The target was the protein GrpE from Alphaproteobacteria: MTKKTKNNKTVLKEDTEEIDSKENVSLDEKENKISEEIETLKAELAEENDSKLRALADVENMRRRMEKEKQENARYGASNLARGLFSILDNFDRALKASPKELKNKKEIEKNYASLHEGVELTVKEIYTALKQNGIETIEPNKGDSFDHNIHQAMLEVPTNEFEPGCVCEVLQCGYKIYDRLLRPAMVGVSKKES

The starting design was an 85-residue minibinder: SEGEKRRVREEVQGMIDELERLLADPNTGFTDSSKRILRLNLKSLRPLLDRARKDELPLEDQKDMAYWRRVGIDILLEAARADAN

Predicted structure:
Amino acid sequence: MTKKTKNNKTVLKEDTEEIDSKENVSLDEKENKISEEIETLKAELAEENDSKLRALADVENMRRRMEKEKQENARYGASNLARGLFSILDNFDRALKASPKELKNKKEIEKNYASLHEGVELTVKEIYTALKQNGIETIEPNKGDSFDHNIHQAMLEVPTNEFEPGCVCEVLQCGYKIYDRLLRPAMVGVSKKES
Amino acid sequence: SEGEKRRVREEVQGMIDELERLLADPNTGFTDSSKRILRLNLKSLRPLLDRARKDELPLEDQKDMAYWRRVGIDILLEAARADAN
């Protein structure tokens, strides 16, 4: 028993060293795993920070390019509409030059008036075509349409029983929109009940 | 920008405040017809301001609406004063 007791101490020493060695290895492995996880998370954080900084720089470069393009569009953006207007201006110039300052008889006056009126009608149609080709459409409500606060502006009351009170009953000035954007509301008269 | 959006909202609010003040003033001499048209325009301004505050309109749309509302209201006020007693 004394030798077994010394062997028990030795065994306890060996068991203690073996147990401590296994616990130390297991704790060292847990510490190493945690350290690896921390280093992995730090690397991922640094990579995400770098990615974020690059994205912010890209956004700033894109903002600068968009601002330059915005300025160019503001300066030159009417080019397509202007090209559509050149033939219209030429037609008006031709019509004015073909109108004699003095007309000698009623037949000549009637013929020149009819020709000028027809030329003006065709030119007005060309103007609306050029507008429409650039996405610009008129806002012209029909009589009896409901008043729309978003696209109409009330300018006067018209006493009439023809329509419900508060309907559009006159169009004083057409509105315009470009695609879905309002350029100018239609200026309208709204109905009022007759006394 | 946010500064421009704020300026546009302040312009629309200013038109509302102006119309409310004038409609409440018994000394303008405005006709009943002038007052009704001014009230109708006031009704048009309030939803515009609300949509602008909720950021439901692009800035350019807000600017265009405020501009034309200002133009129309100036014409209406000139006519109302000319017709007043």
């Amino acid at each position: 028993m004394t030798k077994k007791t010394k062997n028990n101490k030795t065994v306890l020493k060996e068991d203690t060293e073996e147990i401590d060695s296994k616990e130390n290895v297991s704790l060292d492995e847990k510490e190493n795993k945690i350290s690896e996880e921390i280093e992995t998370l730090k690397a991922e954080l640094a990579e995400e920070n770098d990615s974020k900084l690059r994205a912010l720089a890209d956004v700033e470069n894109m903002r600068r390019r968009m601002e330059k393009e915005k300025q160019e569009n503001a300066r030159y953006g009417a080019s397509n509409l202007a090209r559509g207007l050149f033939s219209i201006l030429d037609n008006f110039d031709r019509a004015l030059k073909a109108s004699p300052k003095e007309l000698k008889n009623k037949k000549e006056i009637e013929k020149n008036y009819a020709s000028l009126h027809e030329g003006v009608e065709l030119t007005v149609k060309e103007i609306y075509t050029a507008l429409k080709q650039n996405g610009i459409e008129t806002i012209e409500p029909n009589k009896g349409d409901s008043f729309d606060h978003n696209i109409h502006q009330a300018m006067l009351e018209v006493p009439t029983n023809e329509f419900e009170p508060g309907c559009v009953c006159e169009v004083l000035q057409c509105g315009y929109k470009i695609y879905d954007r309002l350029l100018r509301p239609a200026m309208v008269g709204v109905s009022k009940k007759e006394s | 920008s946010e500064g421009e959006k704020r300026r546009v909202r302040e312009e629309v609010q200013g038109m509302i405040d102006e119309l409310e003040r004038l409609l409440a003033d018994p000394n303008t001499g405005f006709t009943d017809s002038s007052k009704r048209i001014l009230r109708l325009n006031l009704k048009s301004l309030r939803p515009l301001l609300d949509r602008a505050r909720k950021d439901e309109l692009p800035l350019e749309d807000q600017k265009d609406m405020a501009y034309w509302r200002r133009v129309g209201i100036d014409i209406l006020l000139e006519a109302a004063r000319a017709d007043a007693n």

The site on GrpE was made of strands and their adjoining loops. One stretch ran from the loop residues F147, H149 and N150 through Q153, A154 and M155 to E157. Another ran from R181 through L182 and L183 to P185, with V190 and K192 further along. In the starting design, the binder's helix 2 lay along the first stretch and its helix 3 reached across both.

All structures and binding outcomes described here were computed from modelled interfaces, and none was measured. Each variant was made from, and compared with, the parent sequence, meaning the best design up to that point.

With A52L, the target was predicted to be held about as tightly as before. Neither alanine nor leucine at this helix 2 position made steady contact with GrpE, so the added hydrophobic surface probably had nothing to cover. Binder M65 lost its contact with target L182 at no evident cost, and the parent sequence stood.

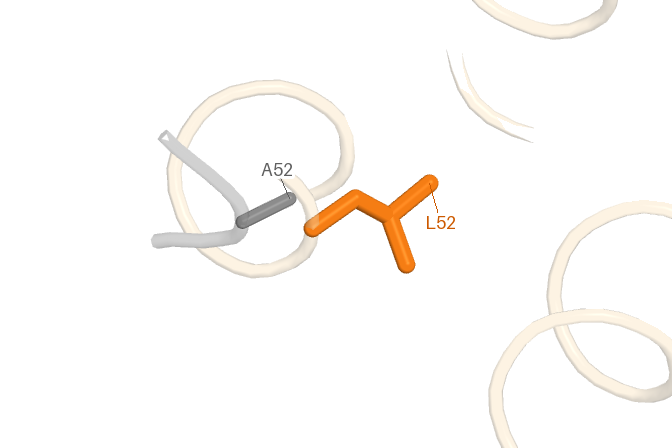
A52L is shown with the old side chain in gray and the new in orange; target residues, blue in close-ups, are too distant to appear here. Each close-up shows one of several predicted models, with close polar atoms joined by dashes; the discussion ignores those that don't recur across predictions.

The variant with S44A and D64Y was predicted to leave the binder far less able to bind, and it was set aside. Binder S44 had rested against target H149 and hydrogen-bonded to it, while D64 on helix 3 only grazed target R181, L182 and L183. The variant could not be placed reliably on GrpE. The missing hydroxyl, the bulky tyrosine or both could have been responsible.

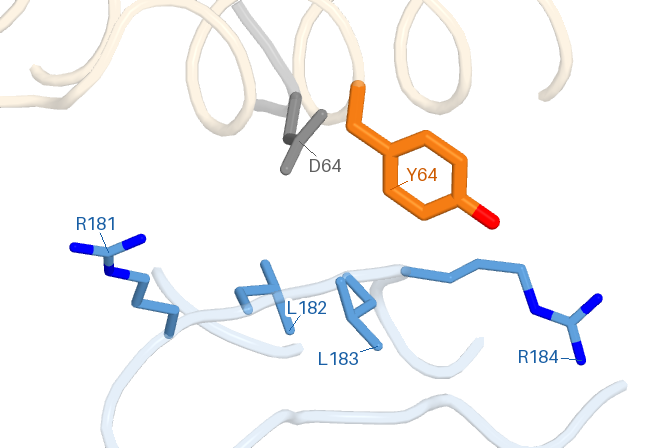
D64Y is shown beside target R181, L182, L183 and R184.

In predicted binding, the K43H and R69H variant underperformed the parent sequence. Binder R69 had hydrogen-bonded to the backbone of target H149 and H152 and lain against Q153, whereas the shorter histidine merely brushed Q153. Position 43 lost its faint contact with target H149, and binder S44 lost its hydrogen bond to that residue, although binder P47 gained a contact there. The lost polar contacts may have mattered, but neither edit was isolated, and neither was kept.

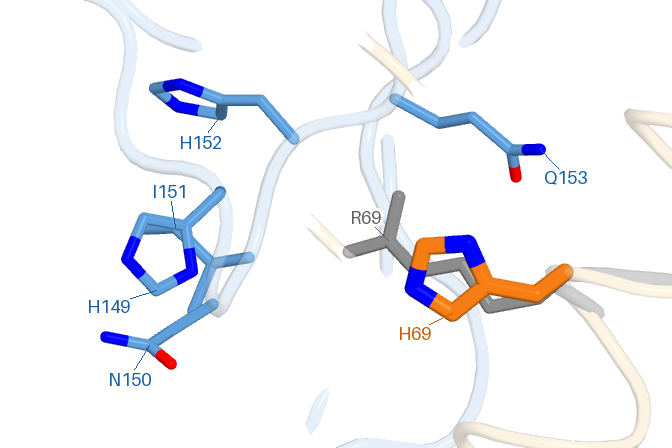
R69H is shown with the target stretch from H149 to Q153.

The computed effect of I37Y with I73L was much weaker binding. Binder I37 had nestled against target A154, M155, L156 and E157, while I73 only skimmed target Q153. No dependable bound arrangement emerged, and the pair was dropped. Crowding by tyrosine at the closely fitted position 37 was a plausible cause, though this variant alone could not establish it.

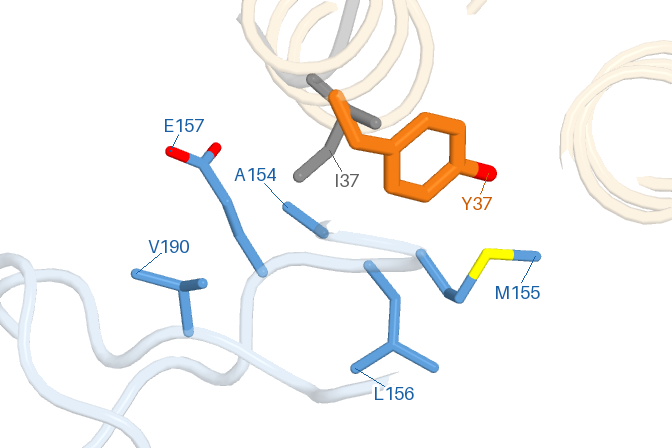
I37Y is shown against target A154 to E157 and V190.

With L40M and M65V, the target was expected to be held more tightly. Binder L40 had touched only target A154, but methionine also reached F147 and V190. Its longer, flexible side chain appeared to fill this hydrophobic patch more fully. Valine at 65 preserved the contact with target L182, and binder R69 gained a backbone hydrogen bond to target Q153. The credit could not be divided between the edits, and both entered the parent sequence.

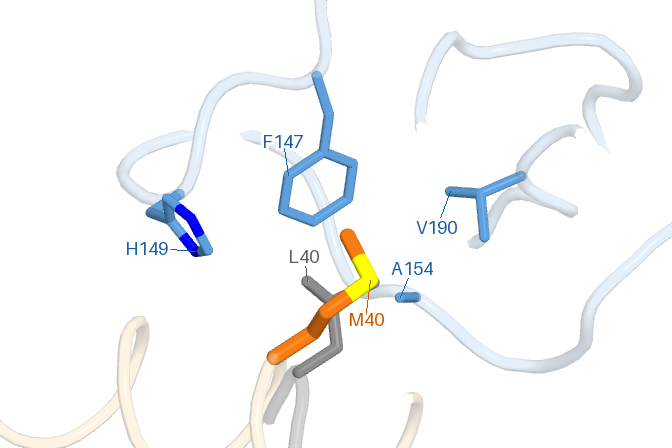
L40M is shown among target F147, H149, A154 and V190.

The I37L and K43R variant was modelled as about equally able to bind, and was not carried forward. Leucine met the same target residues as isoleucine, A154 through E157, suggesting that an aliphatic side chain of the same size could serve. Binder K43 had leaned on target H149, which arginine scarcely reached. Binder S44 lost its hydrogen bond to that histidine, while binder R69 gained one to the backbone of target N150.

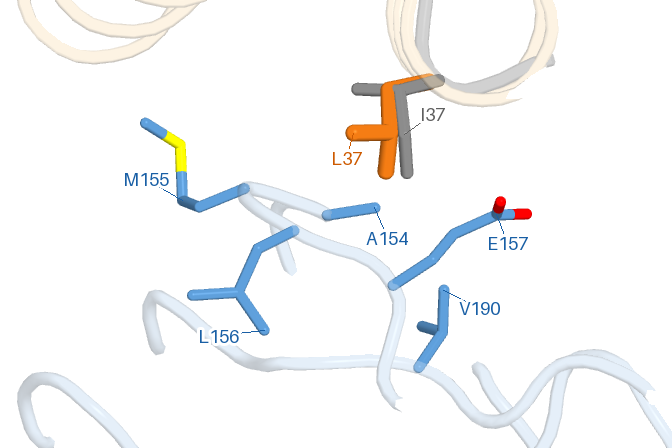
I37L is shown beside target A154 to E157 and V190.

P47I outperformed the parent sequence in predicted binding. Proline had made no steady target contact, whereas isoleucine settled against target H149, and binder R51 now also packed against target N150. Covering the histidine ring probably helped, and removing a proline may also have steadied helix 2. P47I joined L40M and M65V in the parent sequence.

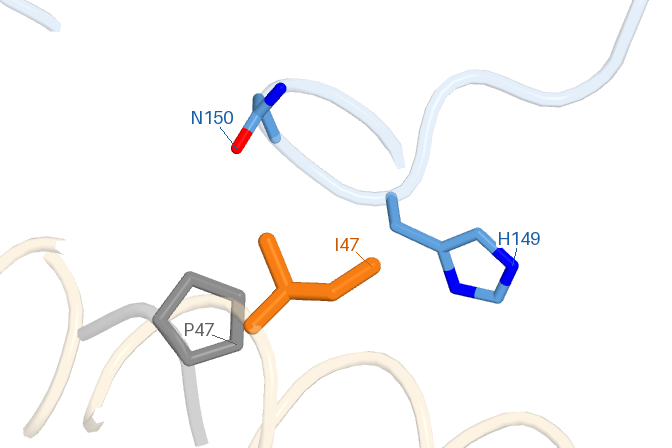
P47I is shown next to target H149 and N150.

The expected effect of R51Y with L76Y was far weaker binding, so neither was retained. Tyrosine at 51 still hydrogen-bonded to target N150 but lacked the arginine's packing against it. Binder L76 had sat against target M155, which its replacement hardly touched. The rigid rings may have fitted poorly, but these modest contact changes did not fully explain so large a drop.

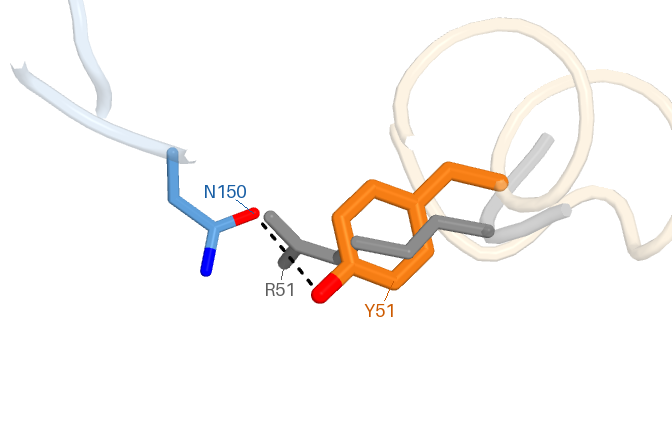
R51Y is shown with target N150.

With N41M and S44L, the target was predicted to be held far more weakly. Binder N41 had hydrogen-bonded to target Q153 and the backbone of A154, and binder S44 to target H149. Hydrophobic side chains could not be expected to replace those bonds, and leucine may also have crowded the histidine. The variant had no trustworthy placement in which to check either idea, and it was discarded.

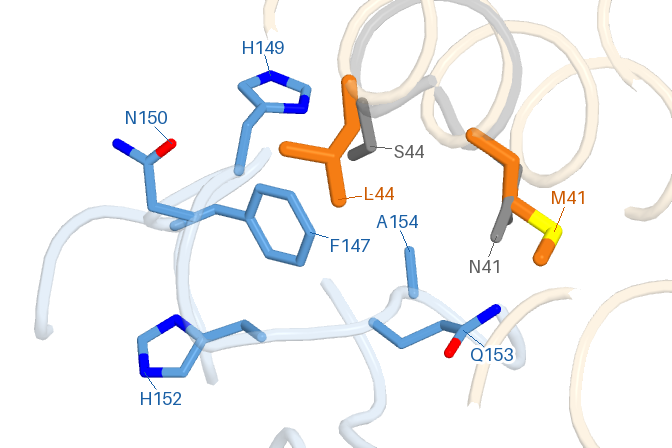
S44L and N41M are laid onto the earlier design's pose, near target F147, H149, Q153 and A154.

S44T was predicted to leave the binder less able to bind, and serine stayed. Threonine kept both the hydrogen bond and the packing with target H149. Elsewhere, binder R51 and V65 lost their packing against target N150 and L182, respectively, while binder E60 gained a salt bridge with target R181 and binder R69 a hydrogen bond to the target N150 backbone. The extra methyl group may have nudged the helices into a poorer overall fit.

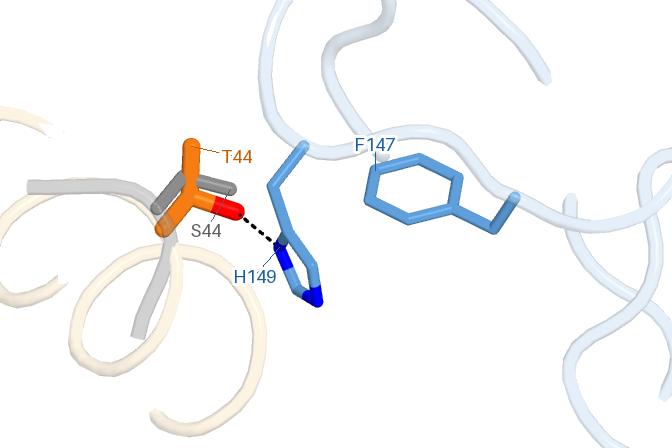
S44T is shown beside target F147 and H149.

The computed binding of R36E paralleled that of the parent sequence, which was kept. Arginine had formed a salt bridge with target E157 but also sat near the like-charged target K192. Glutamate gave up both the attraction and that repulsion while still resting on E157, so the changes may have offset each other. Binder R51 also lost its packing against target N150.

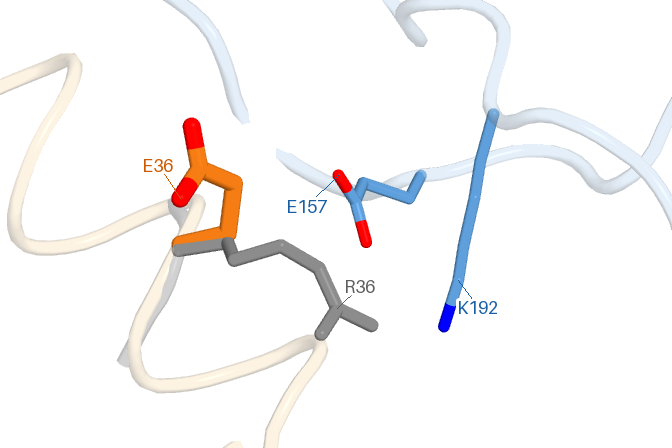
R36E is shown with target E157 and K192.

The predicted effect of I37Y alone was much weaker binding. In place of isoleucine's close fit against target A154 through E157, there was again no reliable bound structure. Tyrosine was therefore enough to cause the drop without I73L, probably because its ring was too large for the space between helix and target. Isoleucine remained.

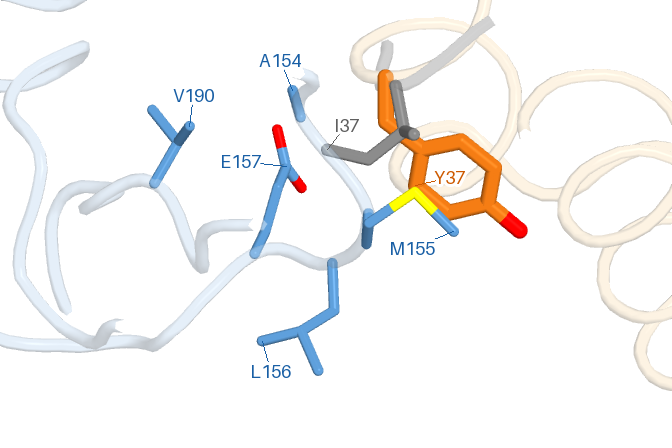
I37Y is shown facing target A154, M155, L156, E157 and V190.

With N41D, the target was expected to be held far more weakly, and the edit was rejected. Asparagine had bonded to target Q153 and the A154 backbone, whereas the variant found no convincing position on GrpE. Aspartate has nearly the same shape, but its charged side chain cannot donate a hydrogen bond and is costly to bury. This pointed to a need for the neutral amide.

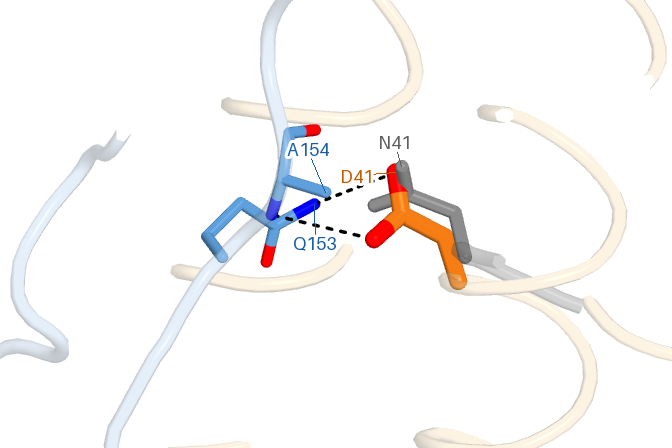
N41D is shown next to target Q153 and A154.

R36F was modelled as leaving the binder about as able to bind as before, and was not adopted. Phenylalanine lay against target E157 without the salt bridge or the repulsion from target K192. Positive, negative and aromatic side chains had all fared alike here, suggesting that the salt bridge brought little net benefit.

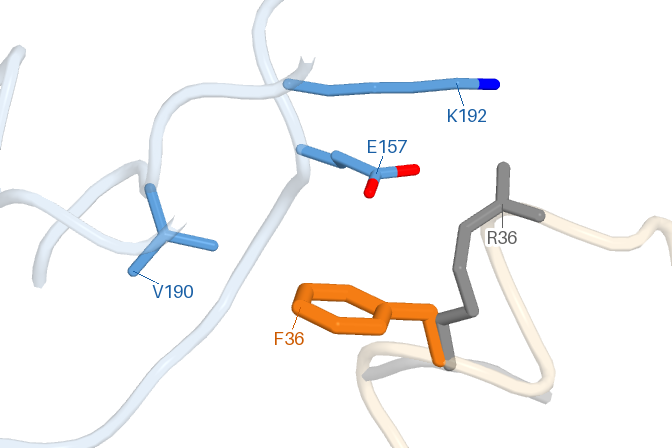
R36F is shown near target E157, V190 and K192.

D64P roughly matched the parent sequence in predicted binding. Aspartate had lightly touched target L182 and L183, and proline brushed only L183. The position seemed to contribute little, and even proline's tendency to disturb a helix carried no evident penalty. The parent sequence was unchanged.

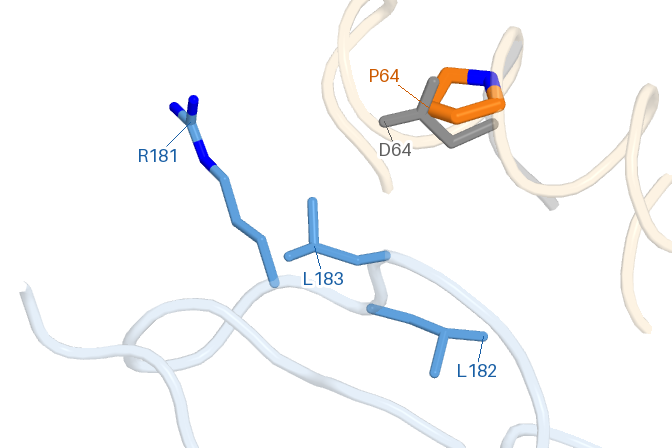
D64P is shown alongside target R181, L182 and L183.

The computed effect of N41S with E60G was weaker binding, and the pair was left out. Serine kept the hydrogen bond to target Q153 but lost the one to the A154 backbone. Binder E60 had only grazed target R181, whereas glycine bonded to it through its backbone. Binder R69 exchanged its backbone hydrogen bond to target Q153 for a side-chain one. Serine's shorter reach was a plausible cause, although glycine could also have loosened helix 3.

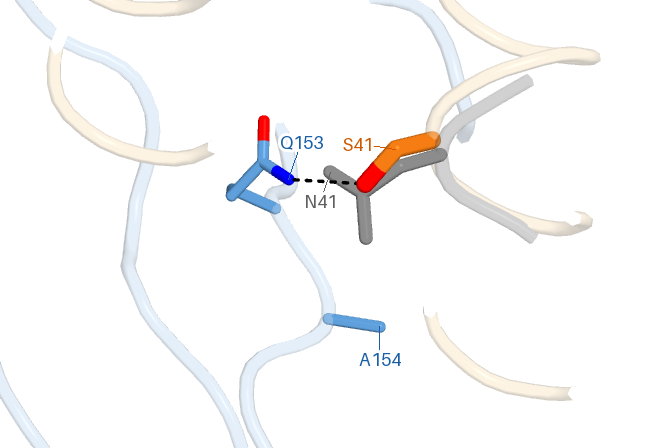
N41S is shown with target Q153 and A154.

With D61E, the target was predicted to be held more tightly. Aspartate had lain against target R181 and formed a salt bridge with it. Glutamate lost that bridge but stayed against R181, extended to target L182 and hydrogen-bonded to its backbone. The reach of an extra methylene group appeared to be worth more than the charge pair, and D61E entered the parent sequence.

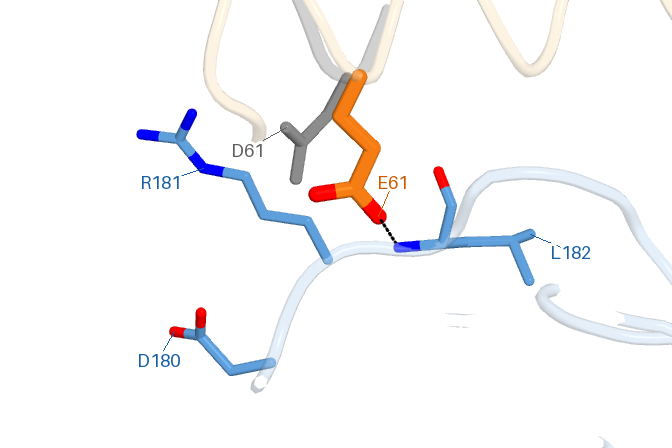
D61E is shown beside target D180, R181 and L182.

The R69F and L76A variant was expected to be about as able to bind as the parent sequence, and did not replace it. Phenylalanine lost arginine's bonds to the backbone of target H149 and H152, but kept the backbone hydrogen bond to target Q153 and packed against that residue. Alanine at 76 made only marginal contact with target M155, and binder M40 gained a backbone hydrogen bond to target H149. The new contacts may have compensated for those lost.

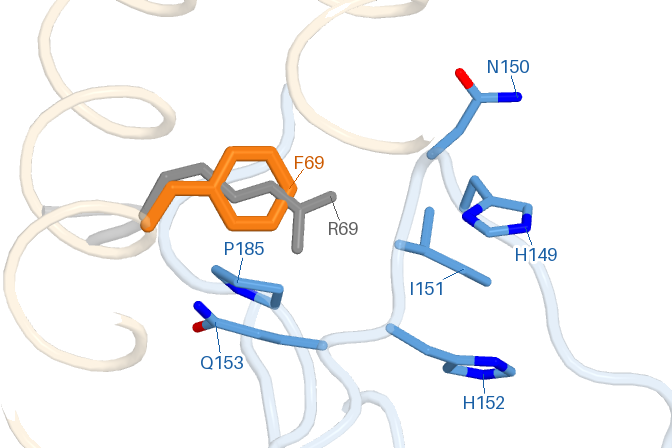
R69F is shown with target H149 to Q153 and P185.

The best design overall carried L40M, P47I, D61E and M65V, and was predicted to bind far better than the starting design, with a confidently modelled interface. Its sequence was: SEGEKRRVREEVQGMIDELERLLADPNTGFTDSSKRILRMNLKSLRILLDRARKDELPLEEQKDVAYWRRVGIDILLEAARADAN

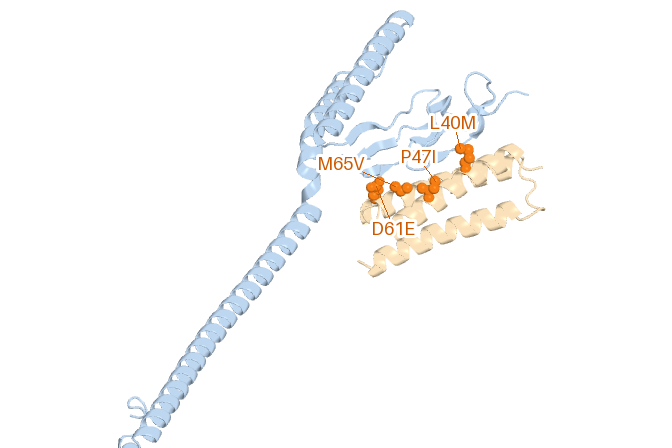
The whole final complex is shown with the target in pale blue, the binder in pale orange and the side chains that differ from the start as orange spheres.

Taken together, the predictions favored a closely fitted helix 2 that mixed hydrophobic packing with neutral hydrogen-bonding groups. Binder position 37 suited isoleucine or leucine against target A154 through E157. Position 41 favored asparagine for target Q153 and the A154 backbone, while serine at 44 and isoleucine at 47 together engaged target H149. Methionine at 40, reaching target F147 and V190, was favored in combination with valine at 65. On helix 3, glutamate at 61 suited target R181 and L182. Binder S33, W68 and I75 also contacted the target in the final design, but were never varied.

The predictions argued against tyrosine at 37, aspartate at 41 and even threonine at 44. Every other replacement of binder N41 or S44 also fared poorly, as did tyrosines at 51 and 76 and histidines at 43 and 69, though these were seen only in paired edits. Positions 36 and 52 tolerated the substitutions tried. Overall, the models favored keeping the small polar side chains at 41 and 44 intact and extending the contacts around them with modest changes in length and shape.